Q: A tryptophan sits on a helix in the site to be bound on this tetratricopeptide repeat protein from Pontibacillus.

The target sequence is: MKQEMDQLHSSEDFHKKMAVDLFNYVWTFLDLEDRTSVQEQTMIHAAHASRYHWEQVGSPINKVRGDWQLARVYSVSGRSEPAIYHARVCLDLCLDEEIGDFDLAFAYEAMARAYKLAGQTEKKEEYKELALKACEEIKNEPDRRIVMEDLASL

The starting 68-residue minibinder is: QGNYVLGMPLEEAKRKVARILARAEREGLDVFELSDEDKLLIKRLYYFIKAVDPDLTFSEFLEMMRRL

Folding the sequences together gives this model.
Amino acid sequence: MKQEMDQLHSSEDFHKKMAVDLFNYVWTFLDLEDRTSVQEQTMIHAAHASRYHWEQVGSPINKVRGDWQLARVYSVSGRSEPAIYHARVCLDLCLDEEIGDFDLAFAYEAMARAYKLAGQTEKKEEYKELALKACEEIKNEPDRRIVMEDLASL
Amino acid sequence: QGNYVLGMPLEEAKRKVARILARAEREGLDVFELSDEDKLLIKRLYYFIKAVDPDLTFSEFLEMMRRL
Repeated sequence: MKQEMDQLHSSEDFHKKMAVDLFNYVWTFLDLEDRTSVQEQTMIHAAHASRYHWEQVGSPINKVRGDWQLARVYSVSGRSEPAIYHARVCLDLCLDEEIGDFDLAFAYEAMARAYKLAGQTEKKEEYKELALKACEEIKNEPDRRIVMEDLASL
Repeated sequence: QGNYVLGMPLEEAKRKVARILARAEREGLDVFELSDEDKLLIKRLYYFIKAVDPDLTFSEFLEMMRRL
């Protein structure tokens, strides 16, 4: 009994640890100005692995952030179709779970960034406007400003 | 081993952010007036901690760092 419970607890801790560690590992690649083909491949694998581990143990907000990161990863890799796909998954989960403020604003940002990559300027501007509107619902000024700063790059 | 922020050990990143924020307070600068390098470290550390604590707001994070 105790050994089985410890093993079960260990498995959940393993998934959470991997999900967090891989998510943070992806950022080291996202921050590079230039990526080699091997670095790009590693970044994509790590982002999907992180998202897989969140599927096992994560809350809806964890899954939202995992799909957001996948959209960003594919956007910086120049792959608009999967960037749009994962941005859409991210946004739909926010809407279905009524996750707002910070995460909703970034879900709209992910859509805008993906459509910018695809050269669809009208859709890009539409989603940027929705992202800014979601930011207006953030009451605390520093919390709103950190999101607004990221949107300015669109 | 897996606790790095922009290539820096996590505890080192926390100490550096605390020093940056203390300096900003003395100079009357808010966090958004800091250099691009300092803002990036602050943002990445926030996102690192937020990955474990998803409800952490940026304001709460800044308060935590100022107490270090």

How do the two meet?

A: Every structure and binding outcome here comes from computation, not measurement. That tryptophan, target Trp27, lies against Arg44 and Tyr47 of the binder's second helix. Binder Phe32 and Phe58 cover target Pro142 and Ile146, while binder Asp30, Lys39, Lys43 and Arg44 form salt bridges.

Q: What does p.Lys39Arg do to the binder's affinity?

A: It lowers predicted affinity. Binder Lys39, in the second helix, pairs with target Glu149. Arginine keeps the charge, but the variant cannot be placed reliably, so contacts do not explain the loss. Lys39 stays.

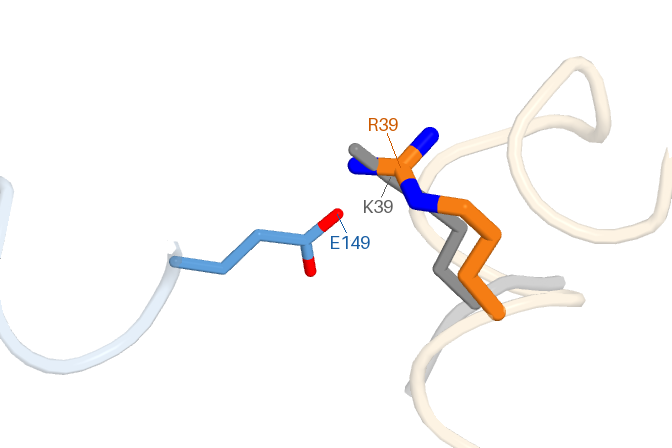
Binder p.Lys39Arg beside target Glu149, with the old side chain gray, the new one orange and the target blue. Here and below, any dashes link polar atoms that lie close in one sampled model; the description keeps to bonds found in a majority of the models.

Q: How does binding shift, if at all, with p.Thr57Arg + p.Phe58Trp?

A: It shifts downward in the prediction. The binder's loop residue Thr57 grazes target Asp143, and Phe58, in its third helix, rests against target Pro142, Asp143 and Ile146. Larger side chains may crowd this patch, but no dependable arrangement emerges and neither substitution is isolated. Both are dropped.

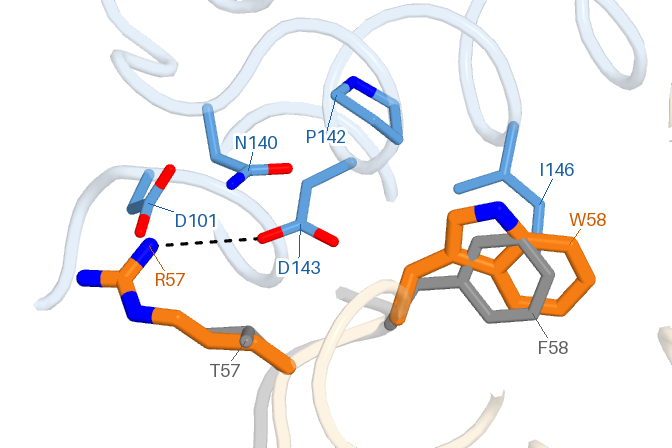
Binder p.Thr57Arg + p.Phe58Trp with target Asn140, Pro142, Asp143 and Ile146.

Q: If we make p.Arg44Pro, do we lose affinity?

A: Yes, predicted affinity falls sharply. Binder Arg44 lies against target Trp27 and forms a salt bridge with Asp31. Proline removes the charge and probably distorts the helix. The variant has no convincing placement, and Arg44 stays.

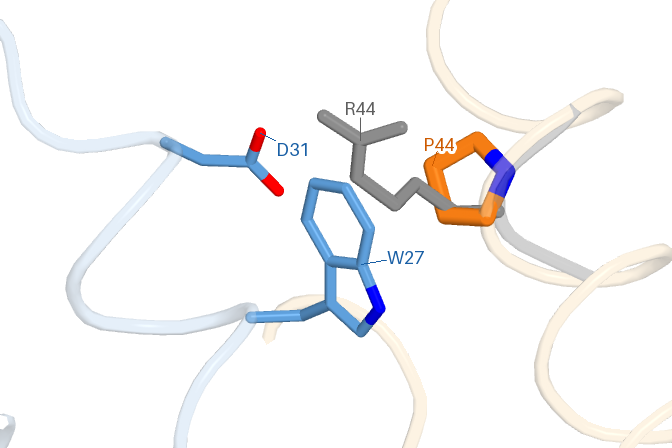
Binder p.Arg44Pro, overlaid on the earlier pose, with target Trp27 and Asp31.

Q: What does p.Asn3Leu + p.Phe32Tyr do to affinity?

A: It lowers computed affinity greatly. Both are binder loop positions: Asn3 brushes target Asp21, and Phe32 covers target Pro142, Arg145 and Ile146. An added hydroxyl may suit that patch poorly, but the complex is uncertain and either substitution could be responsible. Neither is kept.

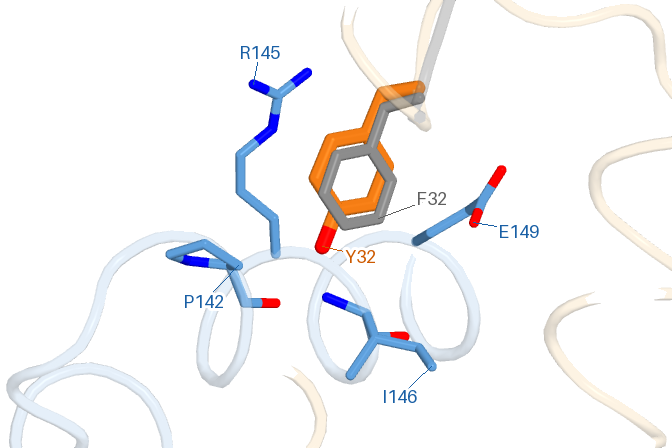
Binder p.Phe32Tyr, overlaid on the earlier pose, with target Pro142, Arg145, Ile146 and Glu149.

Q: Can you tell me how binding shifts with p.Leu6Ile + p.Asp30Glu?

A: Predicted binding shifts far downward. In the binder's loops, Leu6 touches target Asp31 and Asp30 pairs with target Arg145. Both substitutions are conservative, yet no clear binding mode remains to show why they cost so much. Both are discarded.

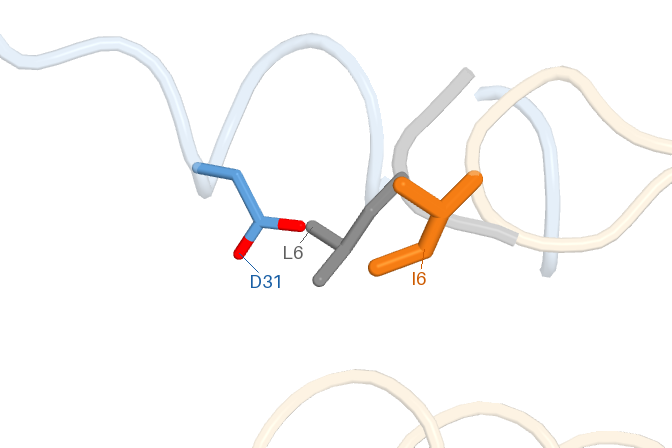
Binder p.Leu6Ile beside target Asp31.

Q: If we make p.Lys39Leu + p.Arg44His + p.Phe48Tyr, do we lose affinity?

A: Yes, modelled affinity falls steeply. The binder's second helix gives up the charges that pair with target Glu149 and Asp31, and the ring facing target Asn24 gains a hydroxyl. Lost salt bridges are a plausible cause, though there is no trustworthy structure to check. The starting design remains the best design so far.

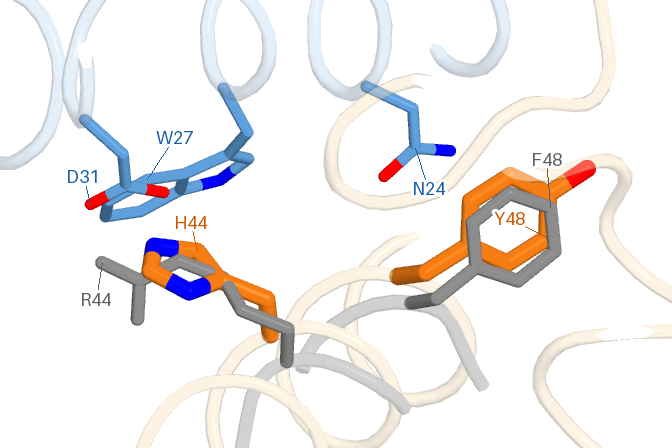
Binder p.Arg44His + p.Phe48Tyr with target Asn24, Trp27 and Asp31.

Q: What does p.Phe58Asp do to affinity?

A: It lowers predicted affinity severely. The binder loses a ring covering target Pro142 and Ile146 and would bring a negative charge near target Asp143. Lost packing and repulsion are likely reasons, although the variant's position is unresolved. Phe58 stays.

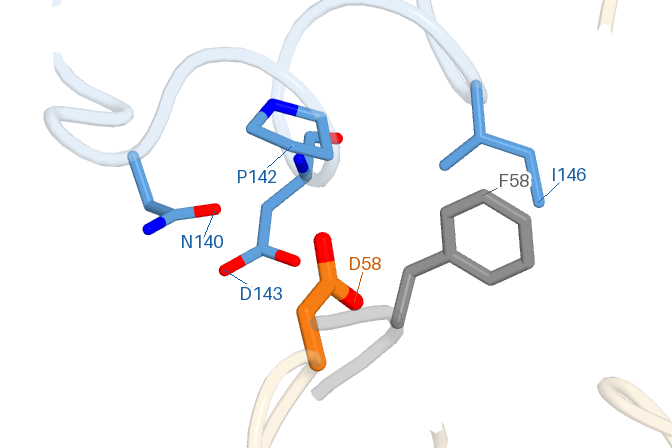
Binder p.Phe58Asp, overlaid on the earlier pose, with target Asn140, Pro142, Asp143 and Ile146.

Q: How does binding shift, if at all, with p.Phe48His?

A: Predicted binding shifts upward. Binder His48 keeps the contact phenylalanine makes with target Asn24 and adds a backbone hydrogen bond with it. A smaller, polar ring seems to suit this polar neighbour, even though binder Lys50 loses a hydrogen bond to target Arg65 and binder Pro54 leaves target Ile61. His48 carries forward.

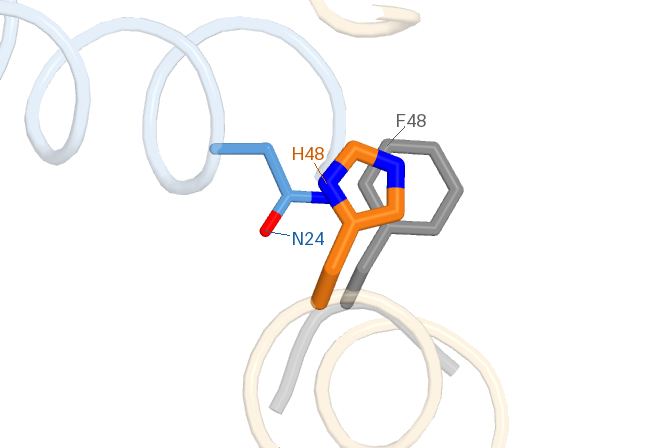
Binder p.Phe48His beside target Asn24.

Q: If we make p.Asp30Leu + p.Pro54Tyr, do we lose affinity?

A: Yes, computed affinity falls a long way. Leucine cannot reproduce binder Asp30's salt bridge with target Arg145, and tyrosine puts bulk where binder Pro54, in a loop, makes a backbone hydrogen bond with target Arg65. Either could hurt, and the modelled complex is too doubtful to say which. Both are dropped.

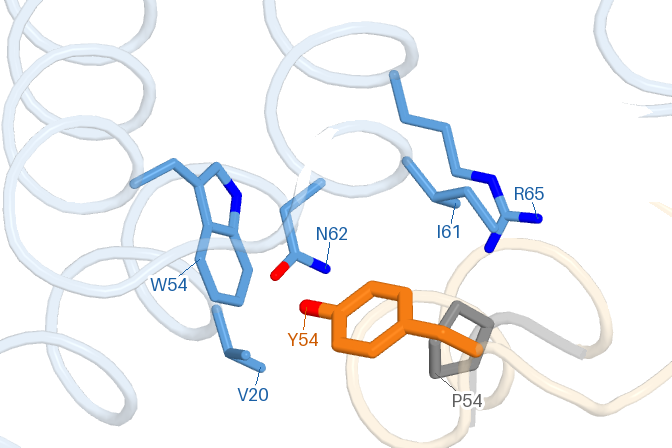
Binder p.Pro54Tyr with target Val20, Trp54, Ile61, Asn62 and Arg65.

Q: What does p.Leu40His do to affinity?

A: Nothing meaningful; predicted affinity holds steady. Binder Leu40, in the second helix, has no lasting contact with the target, and histidine only skims target Asp31. The position appears peripheral, and Leu40 stays.

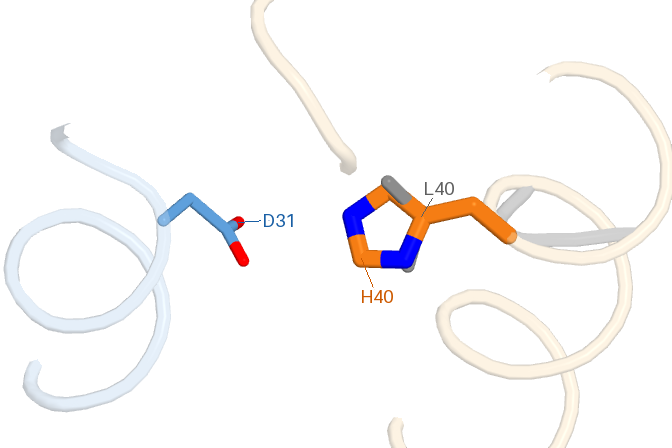
Binder p.Leu40His near target Asp31.

Q: Can you tell me how binding shifts with p.Val52Asp + p.Pro54Thr?

A: Modelled binding shifts upward. In the second helix, binder Val52 only brushes target Val20 by now, whereas aspartate rests against it and forms a salt bridge with target Lys16. Binder Thr54 keeps the backbone bond with target Arg65, regains Ile61 and hydrogen-bonds to Asn62. A complementary charge and a side chain with both methyl and hydroxyl groups may each help, but the trial does not separate them. Both carry forward.

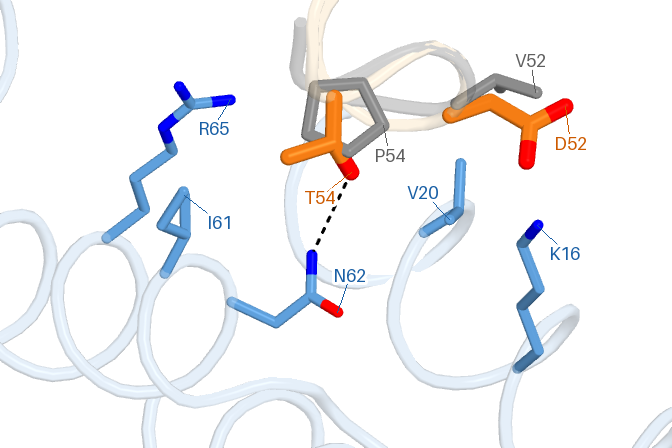
Binder p.Val52Asp + p.Pro54Thr with target Lys16, Val20, Ile61, Asn62 and Arg65.

Q: If we make p.Leu6Ala + p.Phe32Tyr, do we lose affinity?

A: Yes, predicted affinity drops heavily. The short binder Ala6 no longer reaches target Asp31. Binder Tyr32 hydrogen-bonds to the backbone of target Pro142 but loses phenylalanine's packing against Ile146 and Glu149. Elsewhere, binder Tyr47 loses its hydrogen bond to target Asp150, while binder Thr57 meets target Asn140. The new contacts apparently do not repay the lost ones. Both trials with Tyr32 fare badly, though neither tests it alone. Neither substitution is kept.

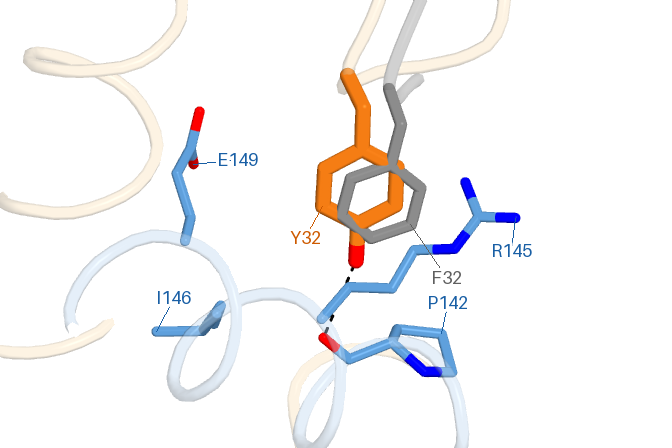
Binder p.Phe32Tyr with target Pro142, Arg145, Ile146 and Glu149.

Q: What does p.Gln1Met do to affinity?

A: Computed affinity stays about level. The binder's first residue already touches target Tyr25, and methionine adds a nonpolar contact with target Leu22. Perhaps a mobile chain end gains little from it. Gln1 remains in the best design so far.

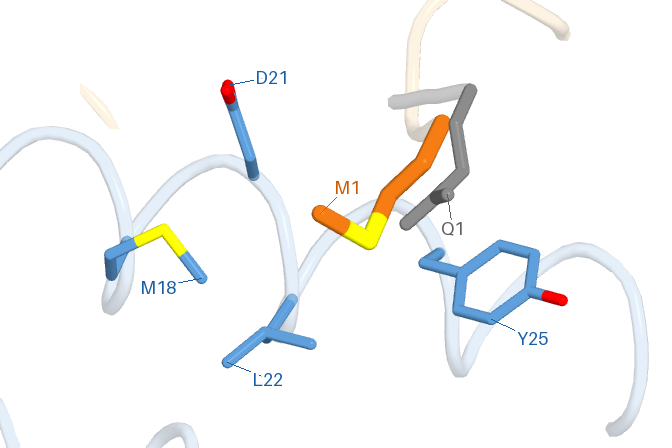
Binder p.Gln1Met with target Met18, Asp21, Leu22 and Tyr25.

Q: How does binding shift, if at all, with p.Gln1Met + p.Leu6Ile + p.Ala51Val?

A: It shifts upward in the prediction. Binder Met1 again reaches target Leu22, Ile6 keeps the contact with target Asp31, and Val51, in the second helix, offers target Phe23 more nonpolar surface than alanine does. Binder Thr57 and Ser59 gain contacts with target Asn140. Against that, binder Lys43 leaves target Ile146, and binder Tyr47 and His48 lose their hydrogen bonds to target Asp150 and Asn24.

Since Met1 alone is neutral and Ile6 has the same partner as leucine, Val51 is a plausible contributor, but it is not isolated. Ile6 is evidently tolerable here, which casts suspicion on Glu30 in their earlier pairing. All three carry forward.

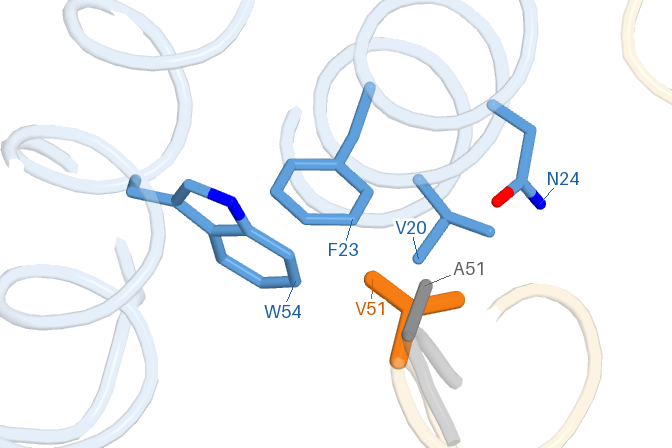
Binder p.Ala51Val with target Val20, Phe23, Asn24 and Trp54.

Q: If we make p.Gly2Lys + p.Arg44His + p.Val51Met, do we lose affinity?

A: Yes, expected affinity falls greatly. The binder's loop residue Gly2 grazes target Asp21 and Asn24, while lysine finds no stable partner. Binder His44 still lies against target Trp27 but trades the Asp31 salt bridge for a hydrogen bond. Binder Met51 keeps target Phe23 and adds Trp54, Arg65 and a backbone bond with Asn62. Binder Lys50 regains its bond to target Arg65, and binder Met1 leaves target Tyr25. The missing salt bridge may outweigh the additions, or methionine may be too bulky. None is kept.

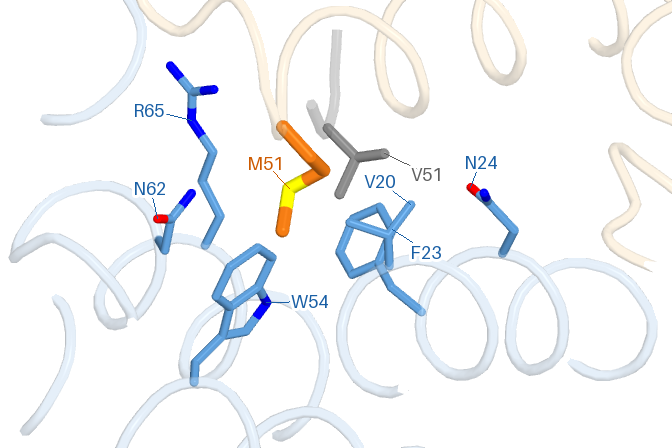
Binder p.Val51Met with target Phe23, Trp54, Asn62 and Arg65.

Q: What does p.Val51Gly do to affinity?

A: It lowers predicted affinity sharply. Glycine removes the binder side chain that meets target Phe23 and tends to loosen a helix. Both effects could matter, though no reliable complex is available to inspect. Val51 stays.

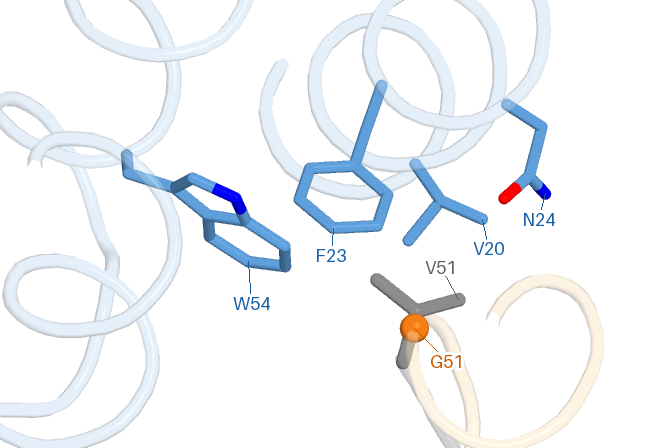
Binder p.Val51Gly with target Val20, Phe23, Asn24 and Trp54.

Q: Can you tell me how binding shifts with p.Arg44Lys?

A: Computed binding shifts far downward. Binder Lys44 still touches target Trp27 but, despite its charge, loses both the packing and the salt bridge with Asp31. Binder Lys50 recovers its backbone bond to target Arg65, apparently without making up the difference. Arginine's longer reach and flat guanidinium group probably let it serve both neighbours at once, which also fits the losses with proline and histidine. Arg44 stays.

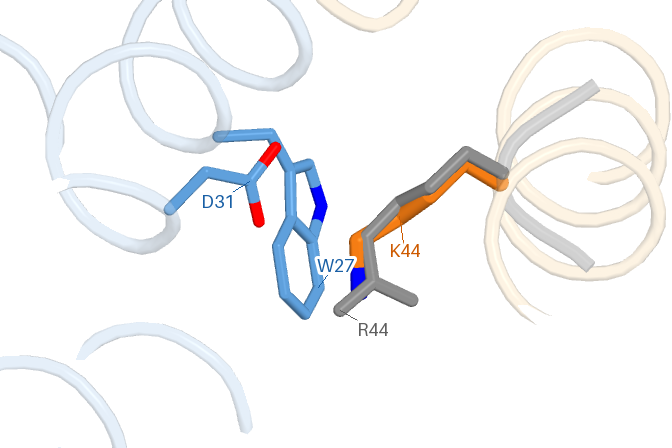
Binder p.Arg44Lys with target Trp27 and Asp31.

Q: Which design comes out best overall?

A: It carries p.Gln1Met + p.Leu6Ile + p.Phe48His + p.Ala51Val + p.Val52Asp + p.Pro54Thr. It is predicted to bind far better than the starting design, and its interface is modelled with confidence.

Its sequence is: MGNYVIGMPLEEAKRKVARILARAEREGLDVFELSDEDKLLIKRLYYHIKVDDTDLTFSEFLEMMRRL

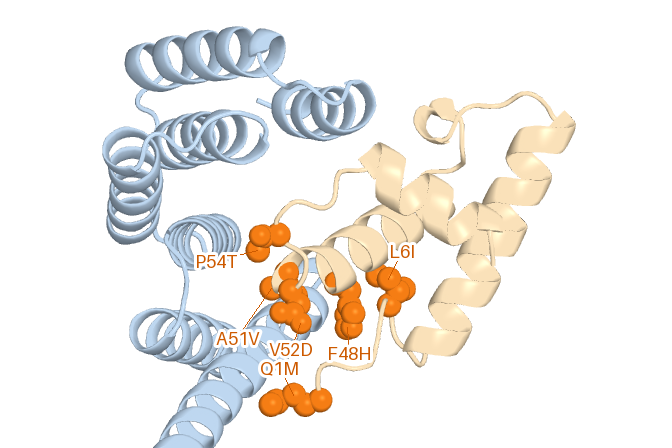
The whole final complex, with the target pale blue, the binder pale orange and side chains that differ from the start as orange spheres.

Q: What does this target want from a binder?

A: The predictions favor arginine at binder position 44, against target Trp27 and Asp31, and phenylalanines at 32 and 58 over target Pro142 and Ile146. Around these they favor matched charges: binder Asp30, Lys39, Lys43 and Asp52 opposite target Arg145, Glu149, Asp150 and Lys16, respectively. Histidine at 48 suits target Asn24. Valine at 51 beside target Phe23 and threonine at 54 beside target Ile61 also appear to fit, although their gains, like that of Asp52, come only in combinations.

The predictions argue against replacing binder Arg44 or Lys39, even with the same charge, and against an acid at 58 or glycine at 51. Less certainly, since these come with other substitutions, they also discourage tyrosine at 32, tryptophan at 58 and replacing Asp30.